# Mutating an antibody Fv against a Weissella phage protein

The target, a phage protein from Weissella (possibly one domain of it): MKAIKKPIPVDVWQAVAEKQFNGKTFIVIDGADPDEVKKLVAEGYKSIGNQKDLHFEVETLEGTMRGEIDDYLVRGVQGELYVIKKYIFEQTYDVIG

The starting heavy (HC) and light (LC) chains, each numbered sequentially: VH: QVQLVQSGGGLVQPGGSLRVSCAASGFTIGDYGMDWVRQAPGKGFEWVGRSGREEHGGTTEYAASVRGRFTISRHTSEDLLYLELNTVKTEDTAVYFCARHSVTRTPKKPRSSGLGIWGQGTMVTVSS VL: DIQMTQSPSSVSASVGDRVIITCRASQGINNKLAWYQQKPGRAPRLLIYDASNLYSGVPSRFSGRGSGTEFTLTINSLQPEDFATYYCQQRFHSSYTFGGGTKVEIK

The predicted pose of the binder on its target:
């Protein structure tokens, strides 16, 4: 038997690098306002590392998962957070909004 | 009923290669995050790597000590998880465990509740 | 990496004793700490997750406390089947790290 999953929309954000006034680079969640970022942090998102190892990590159903700059943070249909590599996202998702 | 059964392992020379297998029964391996963890004789545990769910692209992450030498892969339709050990060193000698992340079924924030299901372990000995 | 330090490395105890095991993280890990039990020649068994939550099937004589950098596992009224080695593990970073273990032995 073969099947195709129902196409249920999910919330996604790209983790991007931004340079701050002091010249340091930080990871920001592109398109998330400050209240959404606070919510994501409460749900287990965090940025980690110094300027040579800057990345993010997320508490997920699969454990604590590492994401790199430009990877995607997704809130799934059950409200769970997870990480998708940029190249995999581009192959498997359609952006609709 | 829910279990992980390991196979493979044994003696391998430094610089050689070996594959350890992990078979799931009572659940679909593709629905869970899976870790490899090792325990050197008489020592504690070292996390080796993680394989994510196929739904999320099946991404892998490795400990620095094994990155570039070890590969985690799945044969999801057969409920199999593999660890390929390449370019092995004597410090890779350990019992290797596969483990499944268990999920808290509470409705609010479903997450891993830790490594709740473990295989029985497979000994890998790296010796000349 | 986050270093996890357990103490004591071993404890001798009798059936019925209260045993307390301590785990310290080299940096804050919120409540993202798990406790495991391992008997010789066996795989570990998850006891406690998120510092204080009892995993399914684990007897209530096991309890966990702590947050930040300091955590304890308590065994109230030690039973014969509790003689084992206990490990803490941080789940805060993706690269999991474990404590060195605490062996609980028959006195």
């Amino acid at each position: 038997m073969k099947a195709i999953k129902k196409p249920i929309p999910v919330d996604v954000w790209q983790a991007v690098a931004e340079k701050q006034f002091n010249g340091k680079t930080f990871i920001v969640i592109d398109g998330a306002d400050p209240d959404e970022v606070k919510k994501l942090v409460a749900e287990g998102y965090k940025s980690i590392g110094n300027q040579k190892d800057l990345h993010f990590e997320v508490e997920t159903l699969e454990g604590t998962m590492r994401g790199e700059i430009d990877d995607y943070l997704v809130r799934g249909v059950q409200g769970e957070l997870y990480v998708i590599k940029k190249y995999i996202f581009e192959q498997t998702y359609d952006v609709i909004g | 009923q829910v279990q992980l059964v390991q196979s493979g392992g044994g003696l391998v020379q430094p610089g050689g290669s070996l594959r350890v297998s992990c078979a799931a029964s009572g659940f679909t391996i593709g629905d869970y995050g899976m870790d490899w963890v090792r325990q050197a004789p008489g020592k504690g545990f070292e996390w080796v790597g993680r394989s994510g769910r196929e739904e999320h692209g099946g991404t892998t992450e490795y400990a620095a000590s094994v990155r570039g030498r070890f590969t985690i892969s799945r044969h999801t339709s057969e409920d199999l998880l593999y660890l390929e050990l390449n370019t092995v060193k004597t410090e890779d000698t350990a019992v290797y465990f596969c483990a499944r992340h268990s999920v808290t079924r509470t409705p609010k924030k479903p997450r891993s509740s830790g490594l709740g299901i473990w295989g029985q372990g497979t000994m890998v000995t790296v010796s000349s | 990496d986050i270093q996890m330090t357990q103490s004591p490395s071993s404890v001798s105890a009798s059936v019925g004793d209260r045993v307390i095991i301590t785990c310290r993280a080299s940096q804050g890990i919120n409540n993202k700490l798990a406790w495991y039990q391992q008997k010789p020649g066996r795989a570990p068994r998850l006891l406690i997750y998120d510092a204080s939550n009892l995993y399914s099937g684990v007897p209530s004589r096991f309890s966990g406390r702590g947050s930040g950098t300091e955590f304890t596992l308590t065994i109230n009224s030690l039973q014969p089947e509790d003689f084992a080695t206990y490990y803490c593990q941080q789940r805060f970073h993706s690269s999991y790290t474990f404590g060195g273990g605490t062996k609980v032995e028959i006195k």

All structures and binding outcomes here are predictions, with no experimental measurements behind them.

## HC S112F

HC S112, in CDR-H3, formed a backbone-to-backbone hydrogen bond with target T60. Compared with the starting design, the mutant showed a large predicted loss of affinity. It could not be placed reliably on the target, perhaps because the ring was too bulky for this close approach.

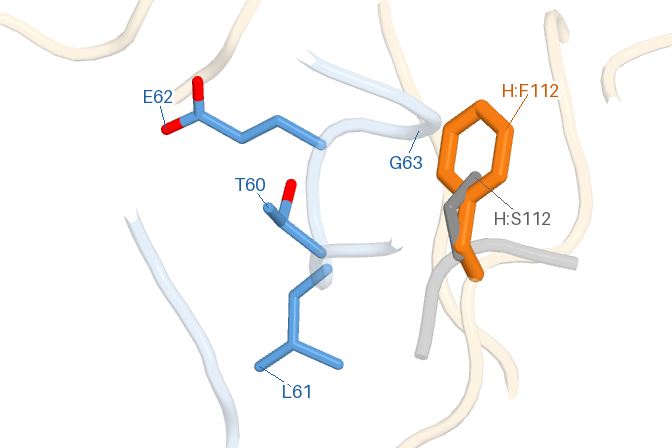
HC S112F near target T60 to G63, with the old side chain gray, the new one orange and the target blue. Each close-up shows one of several predicted models, with close polar atoms joined by dashes; a bond that most other predictions lack is treated as absent in the text.

## HC G33N, R50Q and R111F

HC G33 grazed target E62. HC R50 bonded to the target T64 backbone and lay against M65, while HC R111 formed a salt bridge with target E59. With these mutations, predicted association deteriorated sharply. No reliable complex emerged, and losing the arginine contacts was one possible cause.

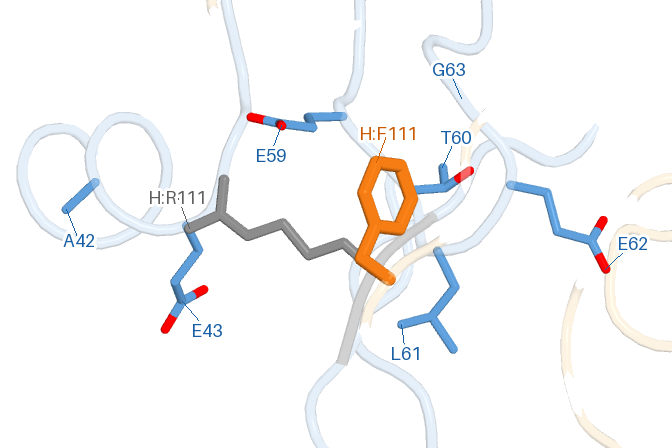
HC R111F near target E43, E59 and T60.

## HC G52L and R111P

HC G52, in CDR-H2, lightly touched target E62 and M65, and HC R111 paired with target E59. Adding these mutations was expected to make binding much weaker. The binding mode became uncertain. Proline removes the charge and constrains the backbone, but its effect could not be separated from the leucine's.

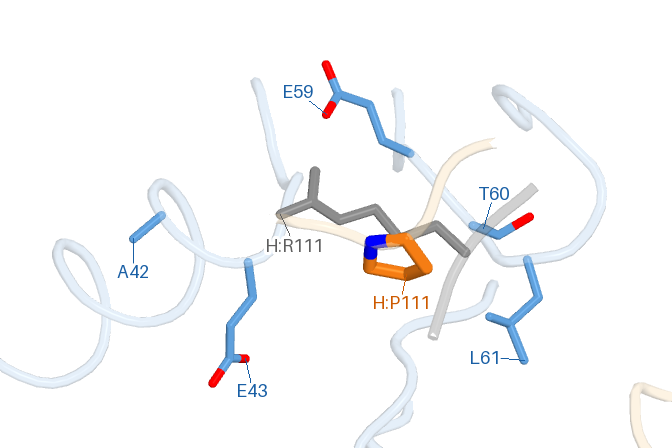
HC R111P near target E43, E59 and T60.

## HC R53I

HC R53, in CDR-H2, held target E62 through packing, a salt bridge and a backbone hydrogen bond. The mutation was predicted to be favorable and became the current lead. Isoleucine kept the backbone bond and packed against both target E62 and L61, while HC R50 gained a bond to the target E62 backbone. Nonpolar contact apparently outweighed the salt bridge.

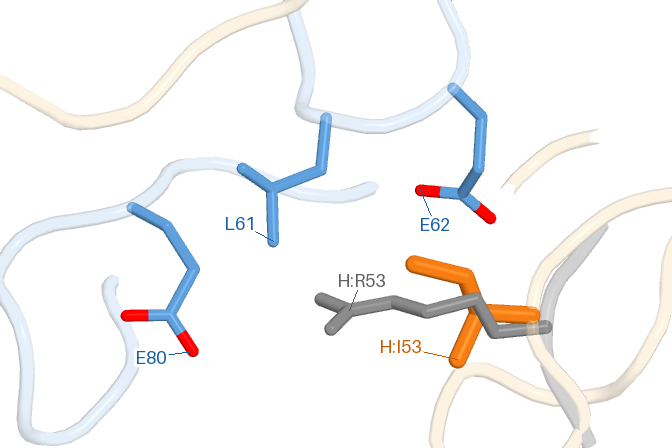
HC R53I beside target L61 and E62.

## HC K109Y and LC H93R

HC K109 rested against target E43 and L81 and bonded to the E59 backbone. LC H93 skimmed target K46, I48, E57 and T64. Compared with the current lead, this variant showed a large predicted drop in affinity. Its placement was unreliable, though removing a positive charge near target E43 may have contributed.

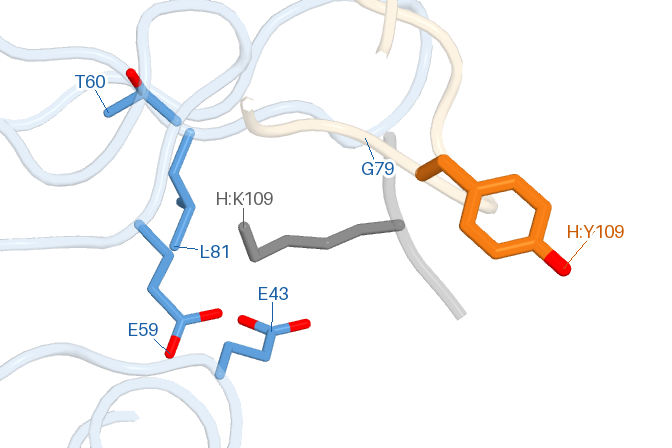
HC K109Y laid onto the earlier design's pose, near target E43, E59 and L81.

## HC G52R and LC S94R

HC G52 just reached target E62. LC S94, in CDR-L3, hydrogen-bonded to target E57 through backbone and side chain and contacted T64 and M65. Modelled association worsened greatly with this pair. HC R52 bonded to target T60, E62 and T64, but displaced contacts of HC R50. LC R94 lost the E57 bonds and approached target R66, probably adding charge repulsion.

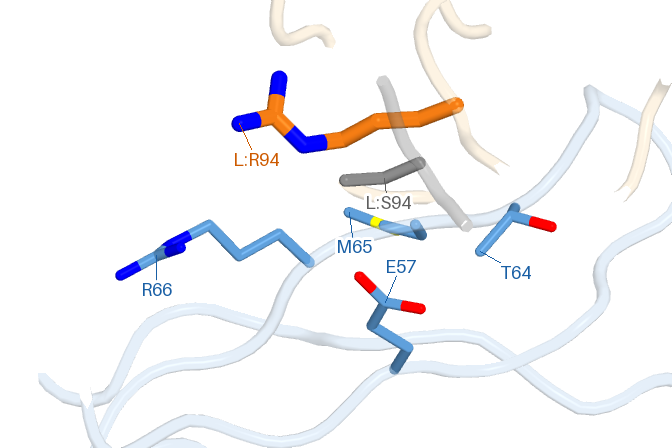
LC S94R near target E57, T64 and R66.

## LC F92Q

LC F92, in CDR-L3, packed against target K46 and bonded to it through the backbone. Glutamine was expected to make binding weaker. The backbone bond survived but the packing did not, suggesting that the ring's contact with the lysine had helped.

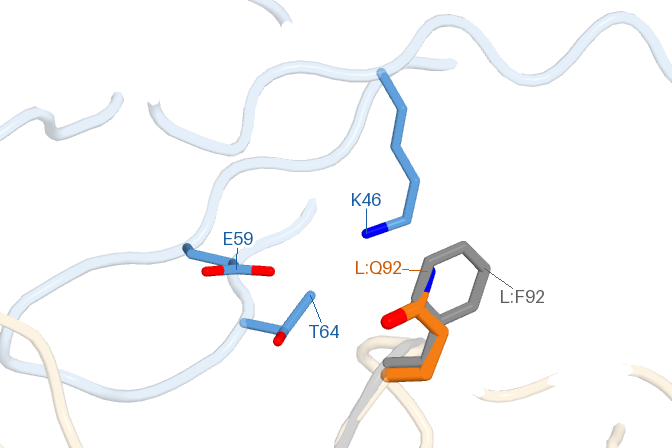
LC F92Q beside target K46.

## HC S112N and LC F92W

HC S112 bonded to the target T60 backbone, and LC F92 lay against target K46. The pair was computed to be favorable and became the current lead. HC N112 bonded to the backbones of target T60 and L61 and packed against L61, while LC W92 kept both K46 contacts. A compact polar side chain plausibly suited this exposed backbone, although neither mutation was tested alone.

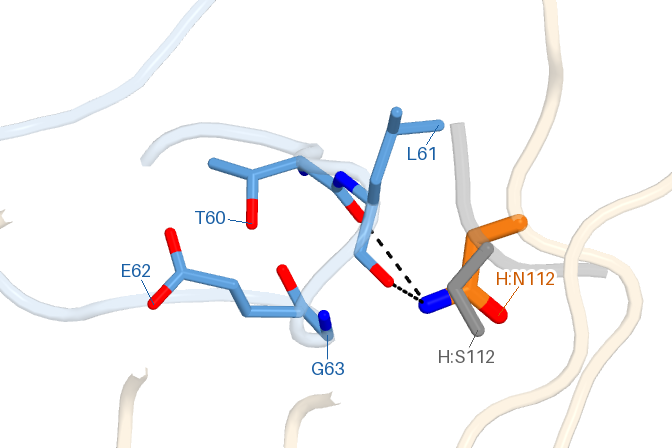
HC S112N beside target T60 and L61.

## LC W92Y

LC W92 packed against target K46 and made a backbone bond to it. Relative to the current lead, the tyrosine variant showed a large predicted loss of affinity. No dependable pose was found, leaving the cause unexplained. An aromatic ring alone was evidently not enough.

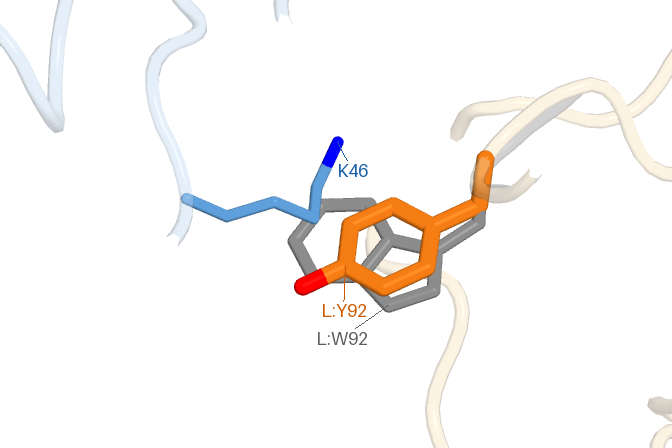
LC W92Y laid onto the earlier design's pose, beside target K46.

## HC G57F and LC Y96D

HC G57 brushed target Y87 and I88, and LC Y96 brushed target G63 and T64. With both replaced, predicted association deteriorated steeply. HC F57 packed against target I84, I88, T92 and Y93, but LC D96 made no lasting contact, and the salt bridge from HC E55 to target K5 disappeared. The new packing seemingly could not offset the losses.

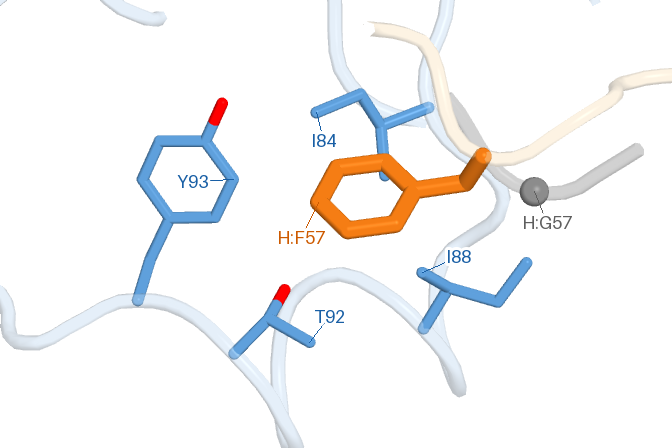
HC G57F among target I84, I88, T92 and Y93.

## HC G52Y, S102D and K108G

HC G52 grazed target E62 and M65, HC S102 had no steady contact, and HC K108 grazed target Q78. These mutations were expected to make binding tighter, and the variant became the current lead.

HC Y52 packed against target E62 and M65 and bonded to the T64 backbone, while HC K109 gained a salt bridge with target E43. Neither HC D102 nor G108 held a contact. Tyrosine may have filled the space usefully, but the other two could have reshaped CDR-H3, so credit remained shared.

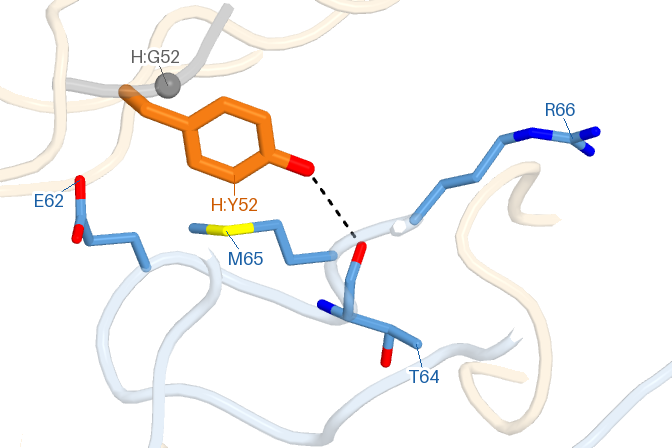
HC G52Y near target E62, T64 and M65.

## HC G33Q, E55Y and G57D

All three original residues made only glancing contact: HC G33 with target E62, HC E55 with target I84, and HC G57 with target I84 and I88. The combination was predicted to be strongly unfavorable. No trustworthy complex resulted, so contacts could not explain the loss.

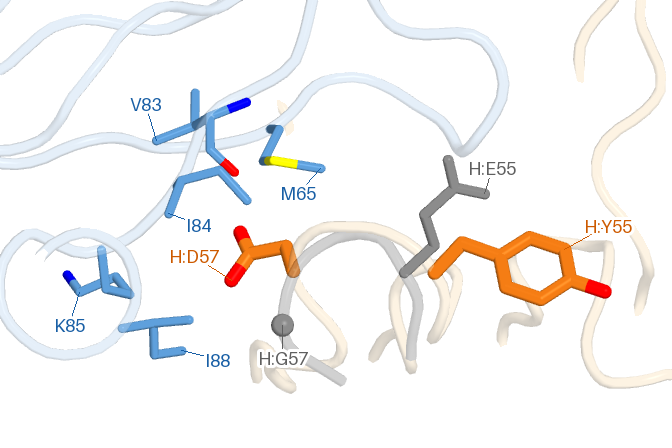
HC G57D and E55Y laid onto the earlier design's pose, near target I84, K85 and I88.

## HC H56Y, LC H93N and LC Y96T

HC H56 bonded to target E62 and packed against it and Y82. LC H93 rested on target I48, and LC Y96 bonded to the target T64 backbone. Against the current lead, this variant showed a large computed loss of affinity. HC Y56 packed more widely and LC N93 bonded to target E57, but LC T96 lost contact. Hydrogen bonds from HC positions 56 and 101 to target E62 also vanished, a likely cost.

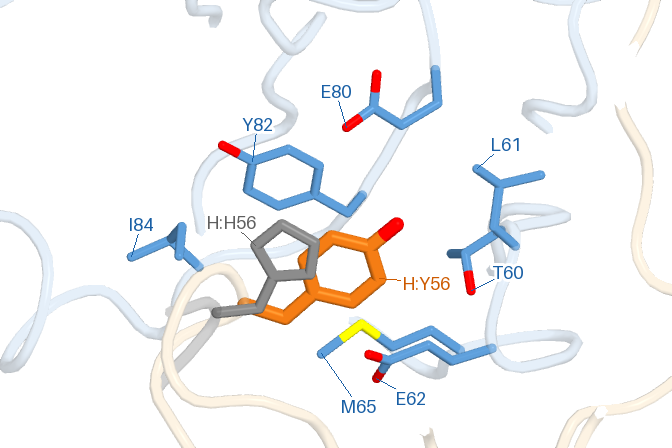
HC H56Y among target T60, E62, M65 and Y82.

## HC H101K and LC S94Y

HC H101 bonded to the target E62 backbone and packed against E62 and G63. LC S94 bonded to target E57 and touched T64. With these mutations, modelled association fell sharply. HC K101 lost the G63 contact, and LC Y94 reached target R66 but gave up the side-chain bond to E57. Both may have fitted less snugly.

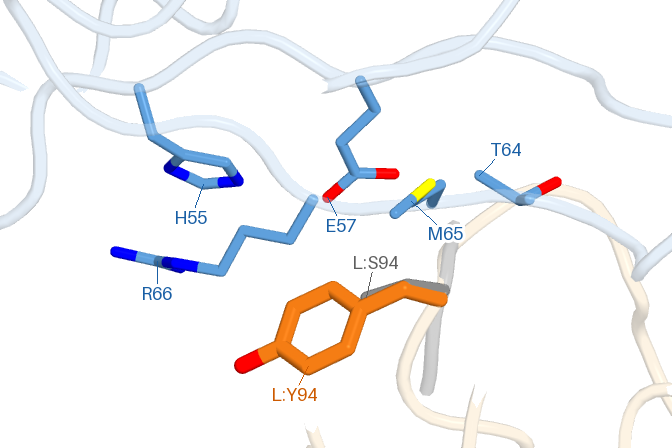
LC S94Y near target E57, T64 and R66.

## HC H56L

HC H56 hydrogen-bonded to target E62 and lay against E62 and Y82. Leucine was expected to make binding weaker. It only brushed target I88, and contacts with target R66 and Q78 were lost elsewhere. Like the tyrosine variant, it lacked the E62 bond, suggesting that this bond mattered.

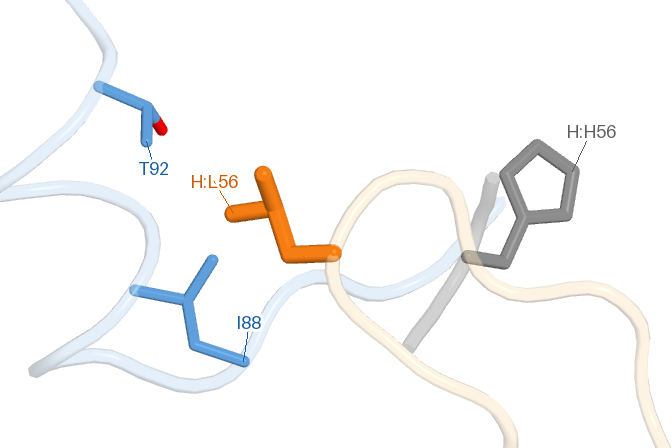
HC H56L near target I88 and T92, with the old binder laid onto the new pose.

## What the predictions favor

The best design carried HC G52Y, R53I, S102D, K108G and S112N with LC F92W. Its modelled interface was confident, and it was predicted to bind far better than the start.

Its sequence: VH: QVQLVQSGGGLVQPGGSLRVSCAASGFTIGDYGMDWVRQAPGKGFEWVGRSYIEEHGGTTEYAASVRGRFTISRHTSEDLLYLELNTVKTEDTAVYFCARHDVTRTPGKPRNSGLGIWGQGTMVTVSS VL: DIQMTQSPSSVSASVGDRVIITCRASQGINNKLAWYQQKPGRAPRLLIYDASNLYSGVPSRFSGRGSGTEFTLTINSLQPEDFATYYCQQRWHSSYTFGGGTKVEIK

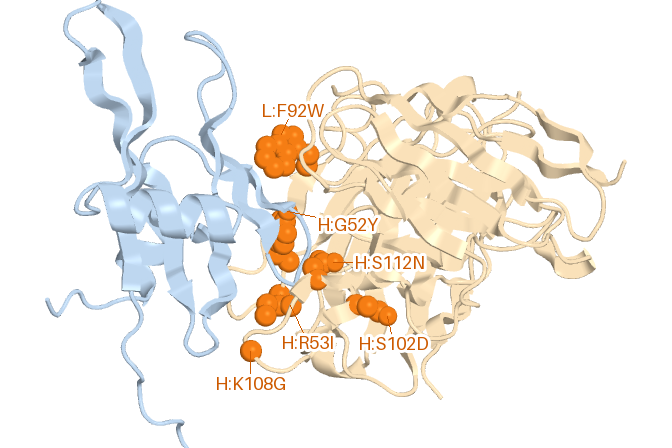
The final complex, with the target pale blue, the binder pale orange and the mutated side chains as orange spheres.

The predictions favored a close grip on target T60 to R66, centered on the L61 to G63 loop. That meant nonpolar isoleucine at HC 53, hydrogen-bonding histidines at HC 56 and 101, and backbone partners in HC R50, Y52 and N112 and LC Y96.

Around this core, the best design paired target E43 with HC K109 and target E59 with LC K32. It set tryptophan at LC 92 against target K46, and a small hydroxyl at LC 94 against target E57.

The clearest things to avoid were phenylalanine at HC 112, leucine at HC 56, and glutamine or tyrosine at LC 92. Enlarging HC G33, HC G57 or LC S94, shrinking LC Y96, and replacing HC R111 also fared poorly in the predictions, though each was tested only alongside other mutations.